Side-chain swaps in an antibody Fv against the Obg OCT domain

The target is the OCT domain of the GTPase Obg from Lactobacillus johnsonii.

Target sequence: YKKPEDEGFKVERTGEHSFVVTGNKLERLVQRTNLDHTDGIMLLARKLKRLGVDEALRENGAVTGDDVSIADFTFEFVD

Starting Fv, numbered sequentially along each chain: VH: QVQLQESGPGLVKPSQTLSLTCSFSGFSLTGRNLGVGWIRQPSGKGLEWLAYIYSSGNTYYNPSLKSRLTISKDTSKNQVSLKITSVTAADTAVYFCARVMTRGPRYWGQGTLVTVSS VL: DIQMTQSTSSLSASVGDRVTITCRASQRLSNDLAWYQQKPGKAVKLLIYYVSILRSGVPSRFSGSGSGTDYTLTISSLQQEDFATYFCQQTEDYPLTFGQGTKLEIK

The structures and binding effects described here, however plausible, are computed predictions and have not been measured.

On the matter of heavy-chain R103N, predicted binding suffers badly. In the parent sequence, meaning the best design so far, this CDR-H3 arginine only grazes target D36 and H37, yet with asparagine the Fv cannot be placed reliably. Its reach, or its positive charge near an aspartate, may matter more than such light contact suggests.

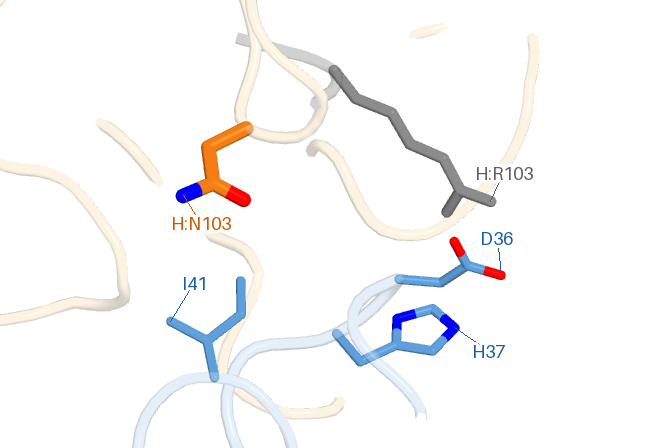
Heavy-chain R103N laid onto the parent pose, with the old side chain gray, the new one orange and target D36, H37 and I41 blue. These views use one predicted model apiece and draw its polar contacts as dashes; the text goes by what most predictions agree on, which may be fewer bonds.

The thing to know about light-chain E92Y is that it is predicted to strengthen the interaction. The CDR-L3 glutamate hardly meets target H37, whereas tyrosine rests against it, probably because an aromatic ring offers histidine a broader surface. Heavy-chain M101 also gains contact with target T74, while light-chain I53 leaves target M42. This mutant becomes the parent sequence.

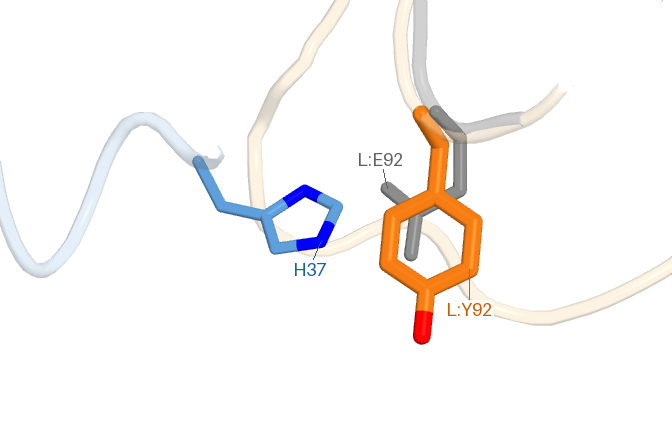
Light-chain E92Y beside target H37.

In the heavy-chain R32K mutant, the modelled bond with the target is about as strong as in the parent sequence. Lysine keeps this CDR-H1 position's backbone hydrogen bond and packing with target D72, but gives up the salt bridge to it and the contact with target F73. Those lost contacts therefore seem to add little. The parent keeps arginine.

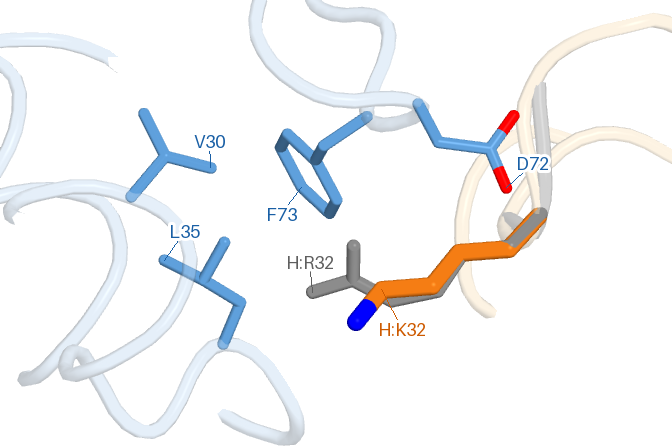
Heavy-chain R32K with target V30, L35, D72 and F73.

Applied to the parent sequence, light-chain D32Y strongly disfavors predicted binding. The CDR-L1 aspartate lies against target H37 and hydrogen-bonds to it, to target T38 and to the T38 backbone. With tyrosine, no dependable binding arrangement emerges. A bulky neutral ring presumably cannot replace a compact carboxylate in this polar network.

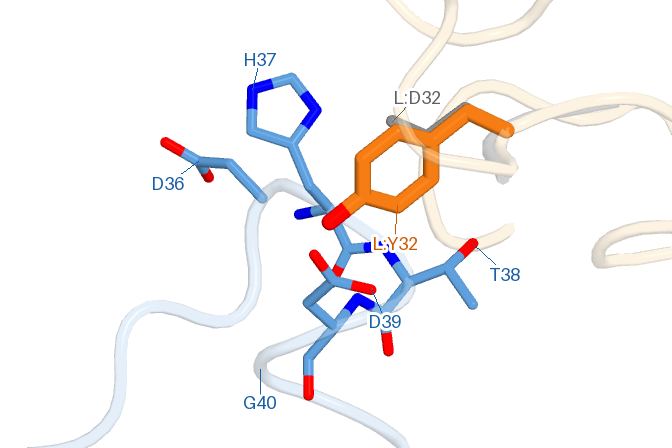
Light-chain D32Y laid onto the parent pose, with target D36 through G40.

With heavy-chain T102V, computed binding suffers. The CDR-H3 threonine brushes target L35, D36, I41 and F73. Valine settles against F73, and light-chain I53 regains target M42, but the added packing does not pay. Since valine replaces a hydroxyl with a methyl group, the site may prefer some polarity.

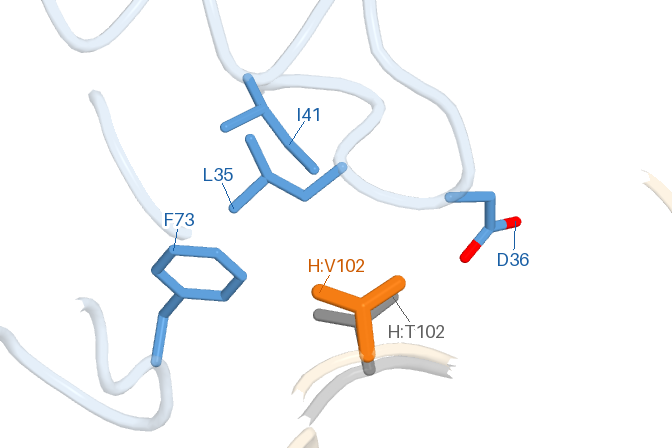
Heavy-chain T102V among target L35, D36, I41 and F73.

Heavy-chain N33G is expected to weaken the interaction greatly. The CDR-H1 asparagine sits against target F73 and hydrogen-bonds to the backbone of target T74, while glycine merely skims F73. New contacts form elsewhere, including a backbone hydrogen bond between heavy-chain R32 and target T74, but others go, including the hydrogen bond from light-chain N31 to target T38. The asparagine appears to help hold the Fv in register.

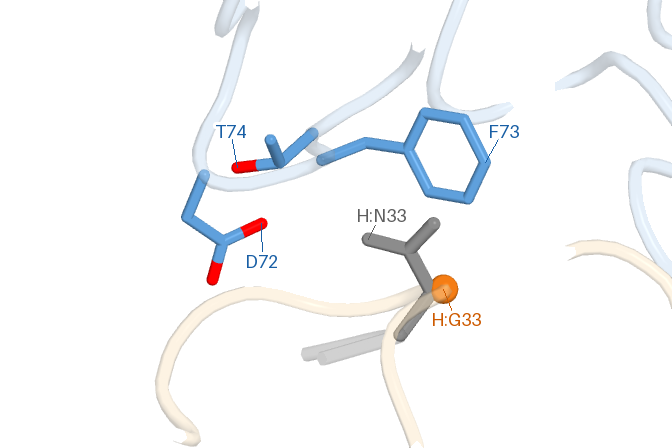
Heavy-chain N33G with target D72, F73 and T74.

In the heavy-chain T102H mutant, predicted binding is roughly as strong as in the parent sequence. Histidine turns threonine's glancing contacts with target I41 and F73 into packing, and among other gains heavy-chain R103 hydrogen-bonds to target H37. Once again, extra contact brings no clear benefit, and the swap is not kept.

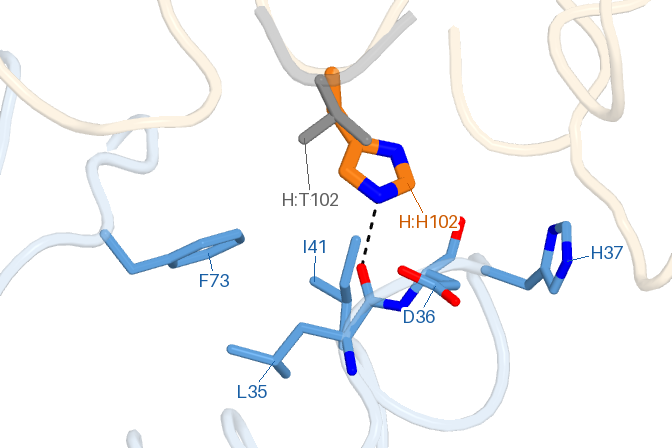
Heavy-chain T102H among target L35, D36, H37, I41 and F73.

Applied to the parent sequence, light-chain Y92P heavily disfavors modelled binding. The aromatic ring that lies against target H37 is gone, and the placement of the Fv becomes uncertain. Proline also restricts the backbone and removes an amide hydrogen, so distortion of CDR-L3 may add to the loss.

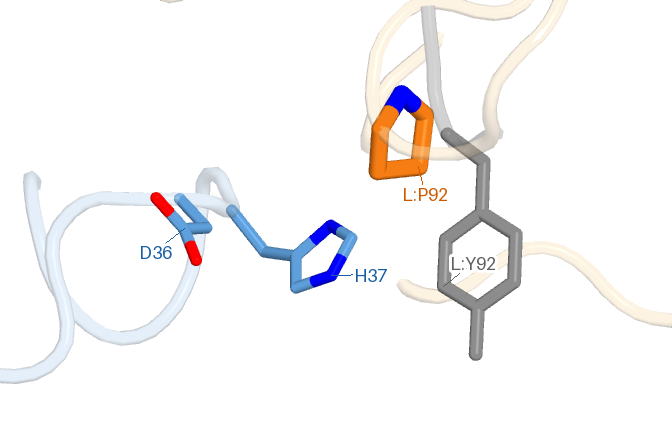
Light-chain Y92P laid onto the parent pose, with target D36 and H37.

On the matter of light-chain V51A, predicted binding improves. Neither residue makes lasting contact with the target from this CDR-L2 position, although heavy-chain R103 gains a hydrogen bond to target H37. A smaller side chain might let the loops settle differently, but the local contacts do not explain the result. The swap is carried forward.

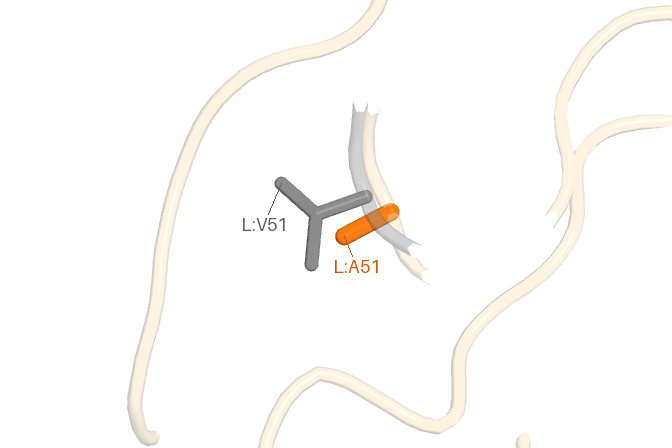
Light-chain V51A, with no target residue near enough to be drawn.

The thing to know about heavy-chain M101E is that it sharply weakens the computed interaction. The CDR-H3 methionine stretches across target T74, F75 and E76. Glutamate replaces that packing with a negative charge close to E76, so repulsion and lost nonpolar contact are the likely causes. Heavy-chain R103 and light-chain N31 also lose their hydrogen bonds to target H37 and T38, respectively, and new contacts elsewhere do not compensate.

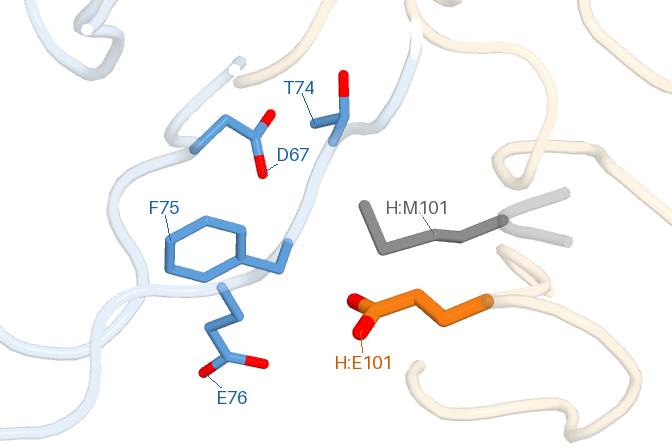
Heavy-chain M101E with target D67, T74, F75 and E76.

In the heavy-chain T102D mutant, the bond with the target is predicted to be stronger than in the parent sequence. Like threonine, aspartate makes only faint contact, here with target I41 and F73. Elsewhere, heavy-chain T30 gains a backbone hydrogen bond to target T74 and heavy-chain R99 a salt bridge to target E76, while heavy-chain L34 slips off T74. The benefit is probably indirect, and it fits the preference for polarity suggested by the valine and histidine mutants. Aspartate joins the parent sequence.

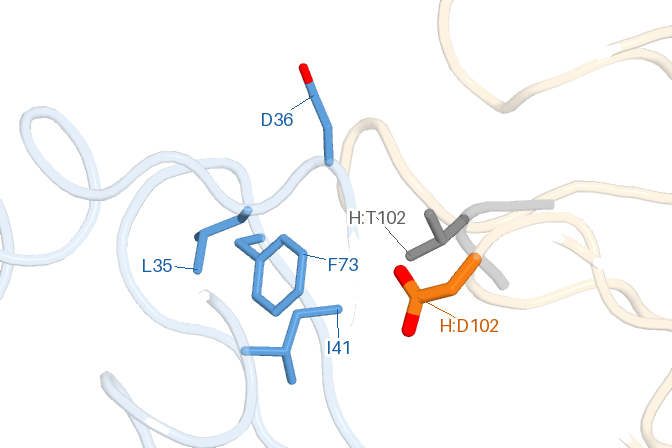
Heavy-chain T102D among target L35, D36, I41 and F73.

Applied together, heavy-chain R99N + R106K strongly disfavor predicted binding. In the parent, R99 forms salt bridges with target D67 and E76, and R106 with E76. The mutant yields no trustworthy placement. Removing one positive charge and shortening the other side chain plausibly loosens the hold on this acidic patch, though the two effects cannot be separated.

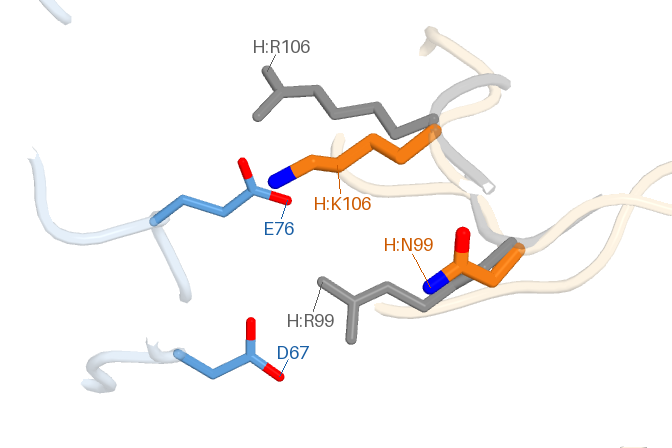
Heavy-chain R99N + R106K laid onto the parent pose, with target D67 and E76.

As for heavy-chain L34V + light-chain R55K, modelled binding improves. Both old residues touch the target in the starting design, but neither does so steadily in the current parent. Valine restores packing against target T74, and lysine restores a salt bridge to target E76. That glutamate also gains a hydrogen bond from light-chain Y49 and loses its bridge to heavy-chain R99. The shorter side chains may suit the adjusted interface, but neither can be credited alone. Both are carried forward.

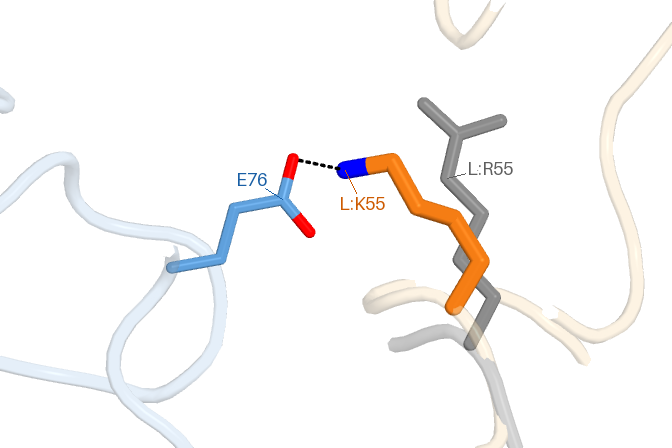
Light-chain R55K beside target E76.

Heavy-chain N33Q + V34Q is predicted to weaken the interaction severely. Q34 still contacts target T74, and Q33 still contacts target F73, but the hydrogen bond at position 33 moves from the backbone of target T74 to that of target L35. Heavy-chain T30 and light-chain Y49 lose their hydrogen bonds too. Glutamine may be too long at position 33, although the swap at 34 could share the blame.

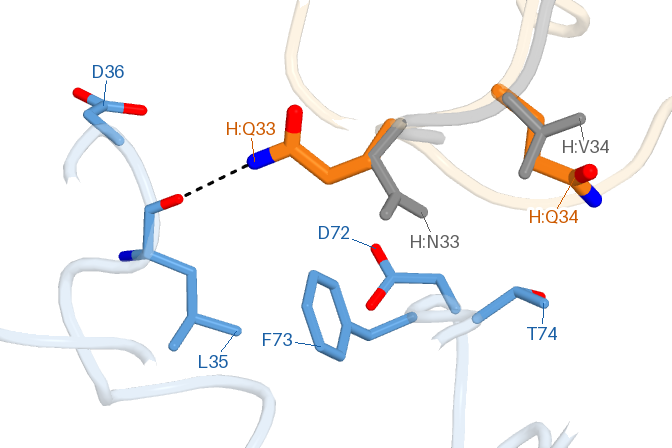
Heavy-chain N33Q + V34Q with target L35, D36, D72, F73 and T74.

In the heavy-chain N33Y mutant, the expected bond with the target is far weaker than in the parent sequence. Asparagine's fit against target F73 and the T74 backbone gives way to a complex that cannot be modelled with confidence. Taken with glycine and glutamine, tyrosine suggests that this site needs a short hydrogen-bonding side chain.

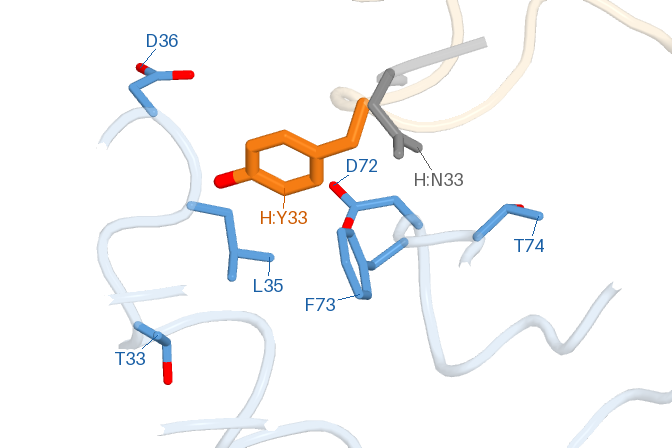
Heavy-chain N33Y with target T33, L35, D36, D72, F73 and T74.

The best design combines heavy-chain L34V + T102D with light-chain V51A + R55K + E92Y. Its predicted binding is far better than that of the starting Fv, and its interface is modelled with confidence.

Final Fv: VH: QVQLQESGPGLVKPSQTLSLTCSFSGFSLTGRNVGVGWIRQPSGKGLEWLAYIYSSGNTYYNPSLKSRLTISKDTSKNQVSLKITSVTAADTAVYFCARVMDRGPRYWGQGTLVTVSS VL: DIQMTQSTSSLSASVGDRVTITCRASQRLSNDLAWYQQKPGKAVKLLIYYASILKSGVPSRFSGSGSGTDYTLTISSLQQEDFATYFCQQTYDYPLTFGQGTKLEIK

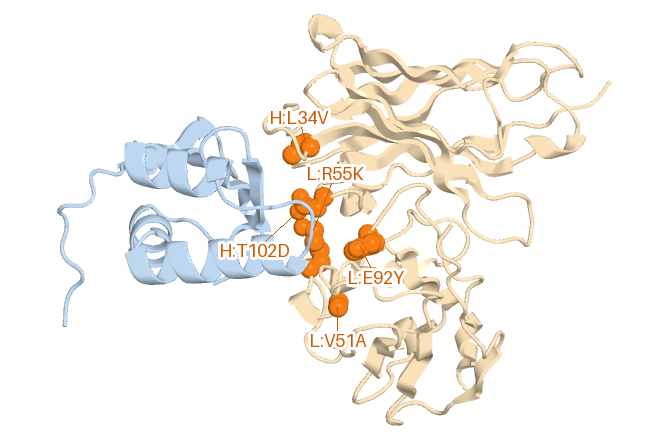
The whole final complex, with the target pale blue, the Fv pale orange and the side chains that differ from the start as orange spheres.

The predictions favor a binder that holds two neighbouring parts of this target. Along target D72 to E76, they favor backbone hydrogen bonds from heavy-chain positions 30 and 32, the short amide of heavy-chain N33, and nonpolar packing from heavy-chain V34 and M101. The acidic target residues D67 and E76 are met by positive side chains at heavy-chain 99 and 106 and light-chain 55. Around target D36 to T38, the predictions favor a small carboxylate at light-chain 32, an aromatic ring at light-chain 92 and arginine at heavy-chain 103.

Positions with little direct contact also count, with alanine favored at light-chain 51 and aspartate at heavy-chain 102. The changes to avoid are negative charge beside target E76, loss of the CDR-H3 arginines, a smaller or larger residue at heavy-chain 33, a bulky ring at light-chain 32, proline at light-chain 92 and valine at heavy-chain 102.